Biochemist: The target is a DUF4387 domain-containing protein from Dictyoglomus.

Target sequence: MRHKLIDLAKVIRTKNSGPFILTIDIIFKDSYVYKRLKEIDYFSKVWWAQVYGINLDDVISVIYFDPVSAVKANIKRRVPSGSPGDTDVYGAQQHAPLLEVEIDV

Starting minibinder sequence: GPKVDKEEVLQEARDYLKKEGLEELLGTVEFLLEAIVEGRNSGDAKAFQGYTETLIDYLSKESQKALDFVKKLVKRMN

This is the structural model for those sequences.
């Protein structure tokens, strides 16, 4: 059955970990769902690159925390220095690419 | 309120867990505490609460000593 990622997640958080690095954390509600998705490498570097529309080399790391059913990704953002769009809108919408993700579980 | 020093919180937790022989918990505790401090410092109450609940639930199954320590640590951040 297909579910939205946002309905499978207990927490989705994004943060700036530097001027060019975006960190995304997802904690899943159900450890069984988390284990199945990890087993098939669903949140691979390629997947993150496709979802965020970035080069594969800009996906720095993907880290799993099995005891708490969490996955963490660090990606490089190519944001020009002195960008005119420096409002908080980008901060509030940095997980927007994840809102449309559907997963068949 | 003043921002909590993230590295001080993480180092305090590392020192405690190592002293108590609970090194296997380091990775998960550091991940969750970092997110808790960042949520607290950014005013993101949902993140602060969600990560705090996750950490408390995790430690309640792993170690009462670590749970008691973390509860005190988190309370100091409020």
């Amino acid at each position: 059955m297909r579910h939205k990622l946002i309905d499978l997640a207990k927490v989705i958080r994004t943060k700036n970990s530097g001027p060019f690095i975006l960190t995304i954390d997802i904690i899943f509600k159900d450890s069984y769902v988390y284990k199945r998705l990890k087993e098939i490498d669903y949140f691979s570097k390629v997947w993150w690159a496709q979802v965020y529309g970035i080069n594969l080399d800009d996906v720095i790391s993907v880290i799993y925390f099995d005891p708490v059913s969490a996955v963490k990704a660090n990606i490089k953002r190519r944001v020009p220095s002195g960008s005119p769009g420096d409002t908080d809108v980008y901060g509030a919408q940095q997980h927007a690419p994840l809102l449309e993700v559907e997963i068949d579980v | 309120g003043p921002k909590v020093d993230k590295e001080e919180v993480l180092q305090e937790a590392r020192d405690y867990l190592k002293k108590e022989g609970l090194e296997e918990l380091l990775g998960t505790v550091e991940f969750l505490l970092e997110a808790i401090v960042e949520g607290r410092n950014s005013g993101d109450a949902k993140a602060f609460q969600g990560y705090t609940e996750t950490l408390i639930d995790y430690l309640s199954k792993e170690s009462q000593k670590a749970l008691d320590f973390v509860k005190k640590l988190v309370k100091r951040m409020n």

All structures and binding outcomes here are computed predictions, not measurements.

The first trial pairs L32F with Y58M. Binder L32 grazes target I27 and V68, while binder Y58 rests against target P67 and V68. Good idea or bad idea for binding?

Structural biologist: Bad idea; predicted binding drops sharply, and no reliable pose emerges. Crowding at 32 or losing the ring at 58 could be responsible.

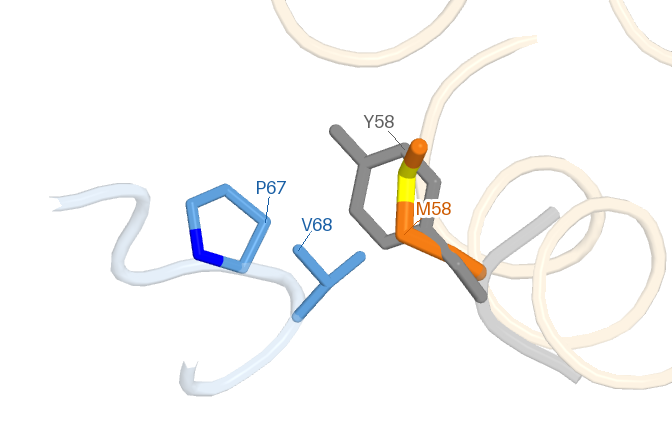
Y58M beside target P67 and V68, with the old side chain gray, the new one orange and target residues blue. Here and below, any dashes link polar atoms that lie close in one sampled model; some don't hold up in repeat predictions, and the text doesn't count them.

Biochemist: Binder Y51, on helix 3, lies against target V11, R13 and I27 and hydrogen-bonds to D25. Does Y51R strengthen the binder's hold?

Structural biologist: No, predicted binding gets much weaker, with no convincing placement. Arginine removes the aromatic ring and probably brings positive charge too near target R13.

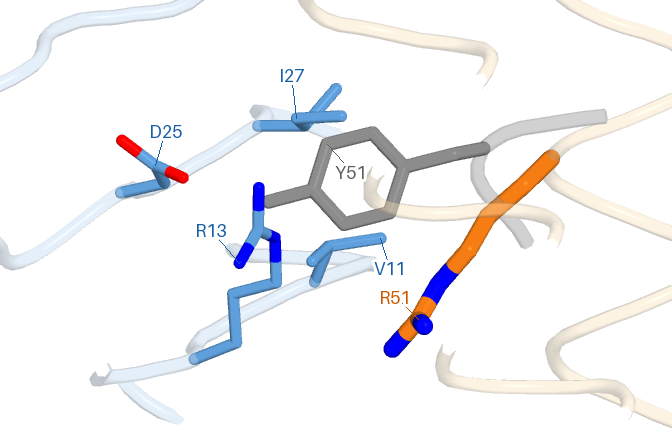
Y51R with target V11, R13, D25 and I27.

Biochemist: Binder S42, on helix 2, has no lasting target contact. Does S42E make this a better binder?

Structural biologist: Yes, a far better one in the predictions. Glutamate forms a salt bridge with target R13, apparently supplying reach and charge that serine lacks. The swap carries forward.

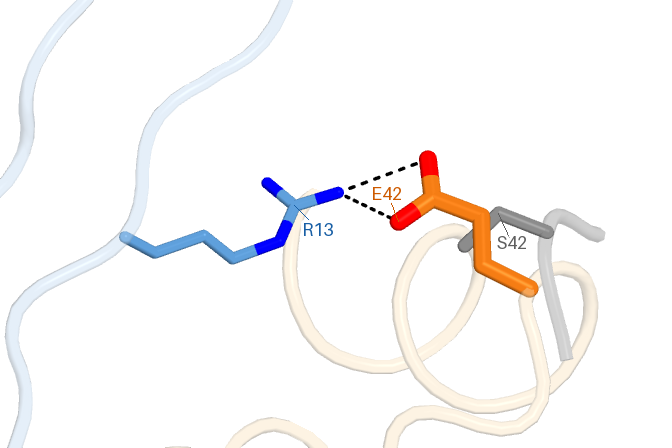
S42E with target R13.

Biochemist: Binder F31 nestles against target D25, F65, V68, A70 and K72, and binder E38 forms salt bridges with target R13 and K15. Is binding lost with F31W plus E38A?

Structural biologist: Yes, predicted binding declines steeply. Tryptophan keeps target V68, A70 and K72 but loses D25 and F65, while alanine merely brushes R13. Binder T28 also loses target V68, and binder E34 its bridge to target K15. Poorer ring fit and lost charge pairing may both contribute.

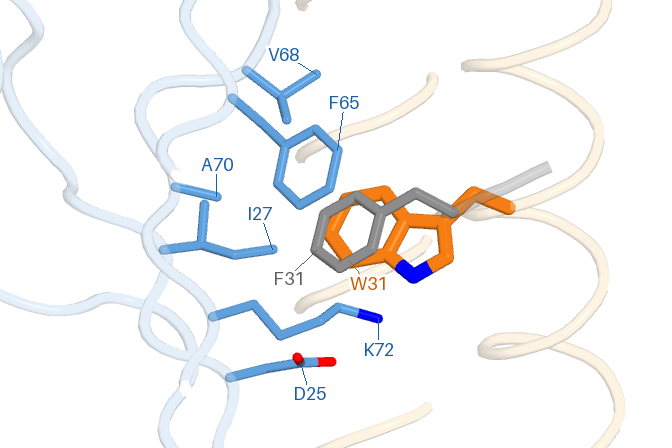
F31W with target D25, I27, F65, V68, A70 and K72.

Biochemist: E38Y with Y51N replaces that same bridging glutamate and the tyrosine bonded to target D25. Good idea or bad?

Structural biologist: Bad; modelled affinity falls a long way, and the binding pose is uncertain. Giving up both an acid and a broad packing surface probably costs too much, though their shares can't be separated.

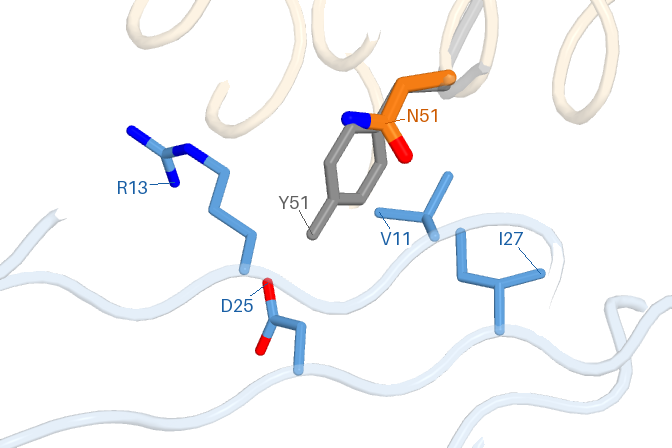
Y51N laid onto the earlier design's pose, with target V11, R13, D25 and I27.

Biochemist: F31L changes the binder's ring beside target F65 and V68, and A47W a helix 3 alanine that skims target R13. Does the pair tighten the hold?

Structural biologist: No, it is predicted to be far weaker, without a dependable pose. Leucine may underfill the ring's space, or tryptophan may crowd target R13.

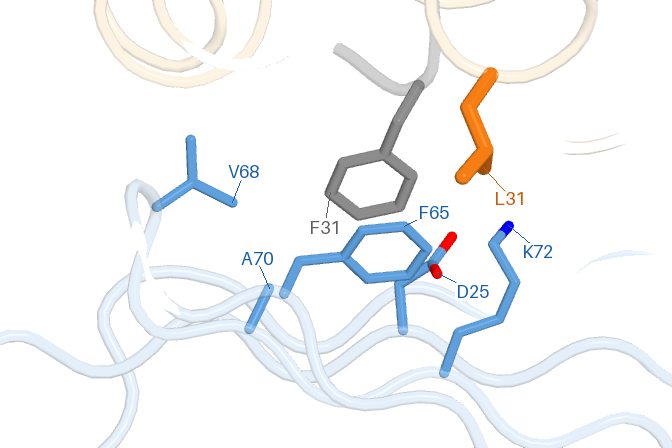
F31L with target D25, F65, V68, A70 and K72.

Biochemist: Binder A35, on helix 2, only just reaches target R13. Does A35Q make a better binder?

Structural biologist: No, a much worse one by prediction. Glutamine hydrogen-bonds to target R13, but binder E34 loses its salt bridge with target K15. The longer side chain may disturb the surrounding charged residues.

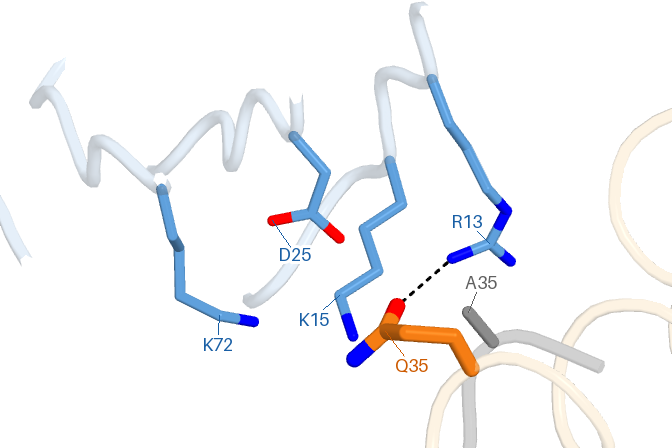
A35Q with target R13, K15, D25 and K72.

Biochemist: Back to binder Y51, which meets target V11, R13, D25 and I27. Is binding lost with Y51H?

Structural biologist: Yes, computed binding declines heavily, leaving no trustworthy pose. A smaller, more polar ring apparently can't reproduce tyrosine's packing and its reach to target D25.

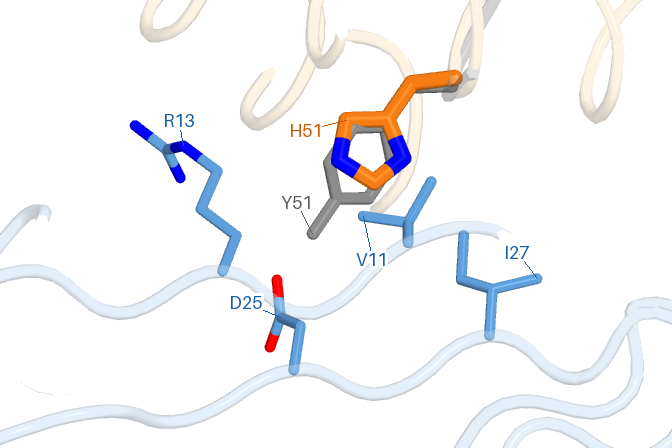
Y51H laid onto the earlier design's pose, with target V11, R13, D25 and I27.

Biochemist: A35D puts an acid where the binder's alanine lightly touches target R13. Good idea or bad?

Structural biologist: Bad; predicted binding plunges, and the binder can't be placed with confidence. Target D25 is also nearby, so aspartate may meet repulsion as well as limited room.

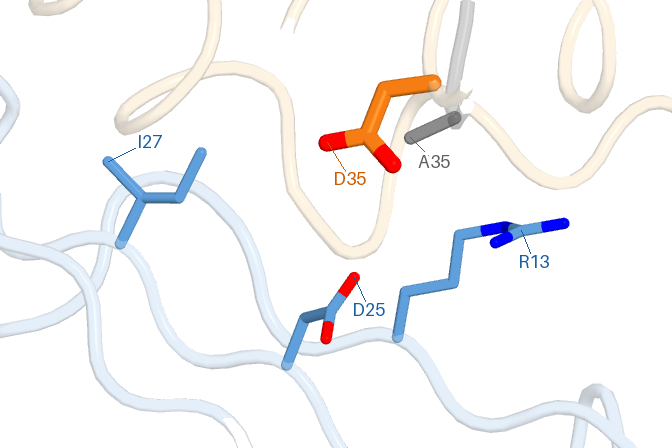
A35D laid onto the earlier design's pose, with target R13, D25 and I27.

Biochemist: Binder T54, on helix 3, hydrogen-bonds to target K10 and leans on I27 and V68. Does T54V strengthen the hold?

Structural biologist: Yes, it strengthens predicted binding. Valine gives up the hydrogen bond but packs against target K10, I27 and V68. A methyl in place of the hydroxyl probably suits this largely nonpolar patch. It joins S42E in the best design so far.

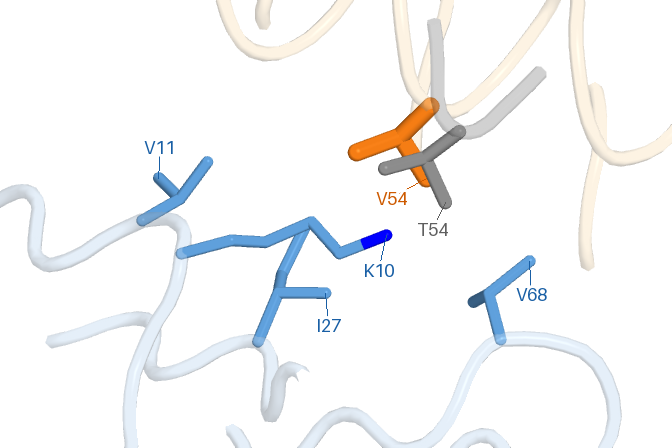
T54V with target K10, V11, I27 and V68.

Biochemist: Binder Y16, on helix 1, makes no consistent contact with the target. Does Y16W improve the binder?

Structural biologist: No, it's about the same in the predictions. Tryptophan also stays off the interface, which likely explains it. The tyrosine remains.

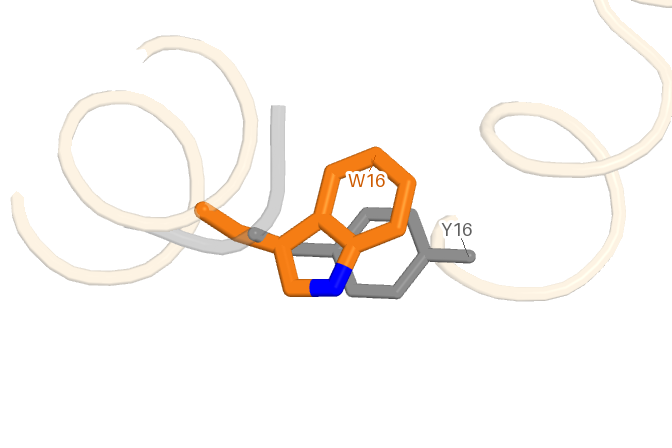
Y16W, with no target residue close enough to be drawn.

Biochemist: Is binding lost with F31M alone, replacing the binder's ring among target D25, F65, V68, A70 and K72?

Structural biologist: Yes, expected binding declines greatly. Methionine retains only target F65, suggesting that a flexible hydrophobic chain can't cover this surface as the flat ring does.

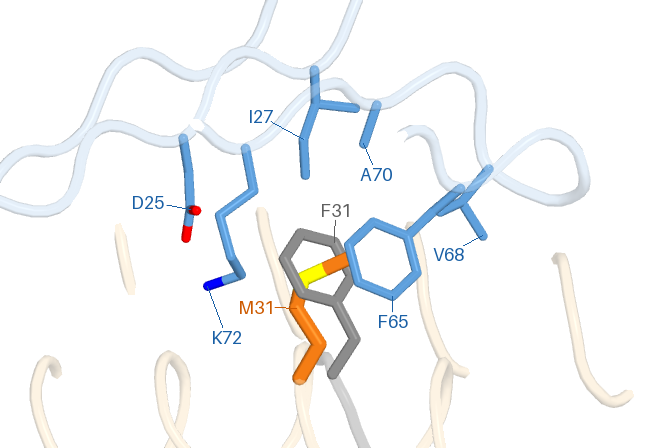
F31M with target D25, I27, F65, V68, A70 and K72.

Biochemist: Binder E38 pairs with target R13 and K15, and binder V54 sits against target K10, I27 and V68. E38R with V54E: good idea or bad?

Structural biologist: Bad; modelled binding drops severely, with no credible pose. Arginine would face positive charges, and glutamate would bring charge onto a nonpolar patch. Either could account for it.

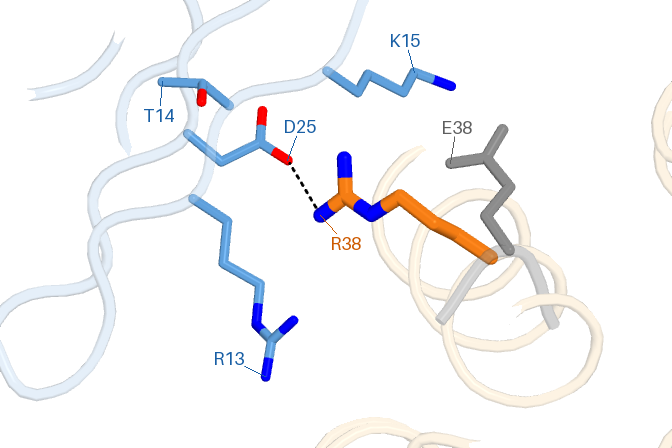
E38R with target R13, T14, K15 and D25.

Biochemist: A35T and Y58I change the binder's alanine at the edge of target R13 and its tyrosine on the target's P67 and V68 loop. Do they strengthen the hold?

Structural biologist: No, predicted binding gets weaker. Binder T35 and A47 now press on target R13, and binder E42 gains a bridge to target K15, while binder K6 no longer sits near that like charge. But isoleucine hardly reaches the loop, binder F31 loses target D25, and binder V54 loses target V68. The lost packing seems to outweigh the gains, though neither swap is tested alone.

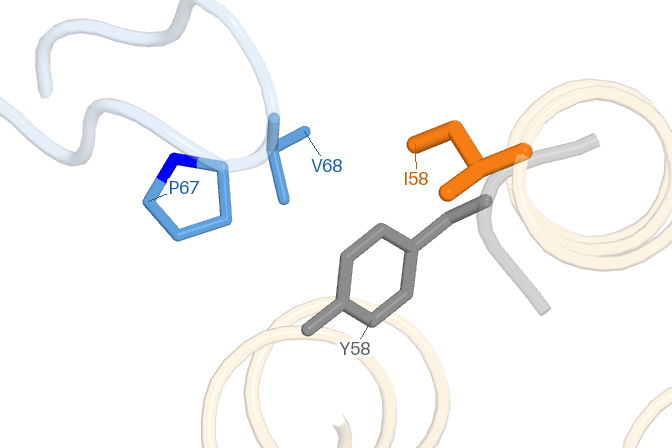
Y58I with target P67 and V68.

Biochemist: Binder L17, on helix 1, has no stable target contact, and binder G39, on helix 2, grazes target R13. Do L17F and G39T make a better binder?

Structural biologist: Yes, they are predicted to. Threonine settles against target R13, phenylalanine stays off the interface, and binder K6 is no longer close to target K15. Added packing, less repulsion or an effect within the binder could each help, so neither swap gets sole credit. Both carry forward.

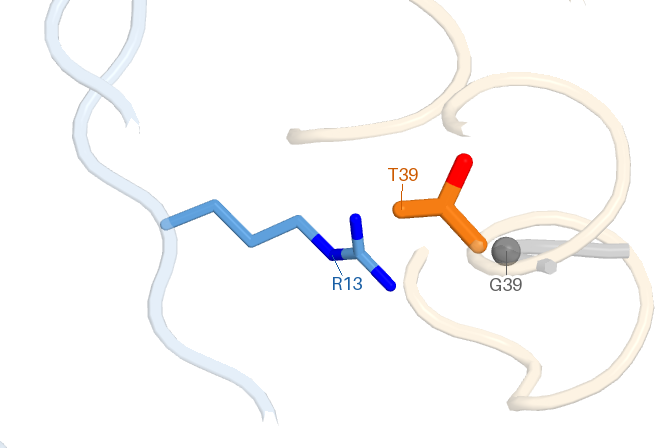
G39T with target R13.

Biochemist: Binder G50, on helix 3, makes glancing contact with target K10 and V11. Is binding lost with G50Q?

Structural biologist: No, predicted binding is preserved at about the same level. Glutamine hydrogen-bonds to the target's K10 backbone and lies against V11, and binder E34 bridges to target K15. However, binder Y51 loses packing against target D25, as does binder V54 against target K10. These changes may cancel, and the glycine stays.

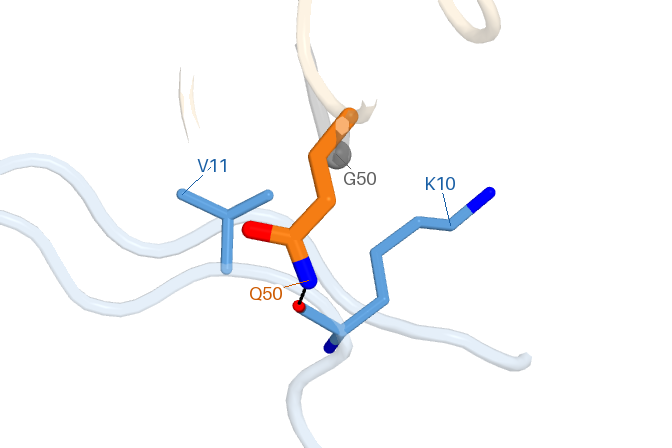
G50Q with target K10 and V11.

Biochemist: Which design ranks highest overall?

Structural biologist: The one carrying L17F, G39T, S42E and T54V. It is predicted to bind far better than the start, with a confidently modelled interface.

Its sequence: GPKVDKEEVLQEARDYFKKEGLEELLGTVEFLLEAIVETRNEGDAKAFQGYTEVLIDYLSKESQKALDFVKKLVKRMN

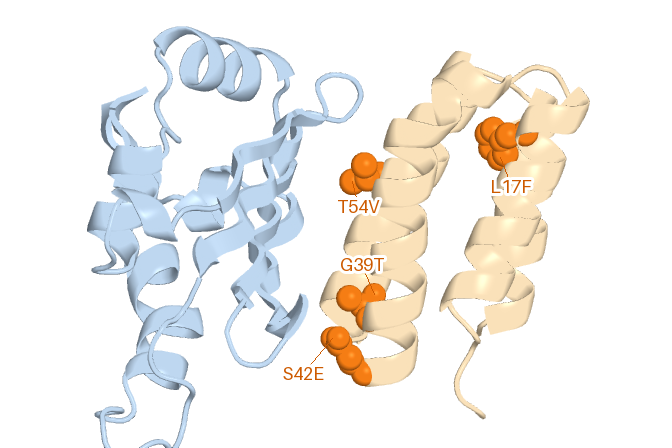
The final complex, with the target pale blue, the binder pale orange and side chains that differ from the start as orange spheres.

Biochemist: So what does this target want from a binder?

Structural biologist: The predictions favor aromatic packing beside well-placed acids, presented by helices 2 and 3. Phenylalanine at binder 31 covers the patch around target I27, F65 and A70, while tyrosine at 51 lies across the target's strands and hydrogen-bonds to D25. Valine at 54 suits target I27 and V68, and binder T28 and Y58 rest on the loop carrying V68. Glutamates at 38 and 42 pair with target R13, the former also with K15. Binder T39 adds packing against that arginine, though its benefit is seen only together with L17F.

They argue against enlarging binder A35 or replacing F31 or Y51, even with the related side chains tried here. Less directly, from paired swaps, they also discourage removing or reversing the charge at 38, putting charge at 54 and giving up the ring at 58.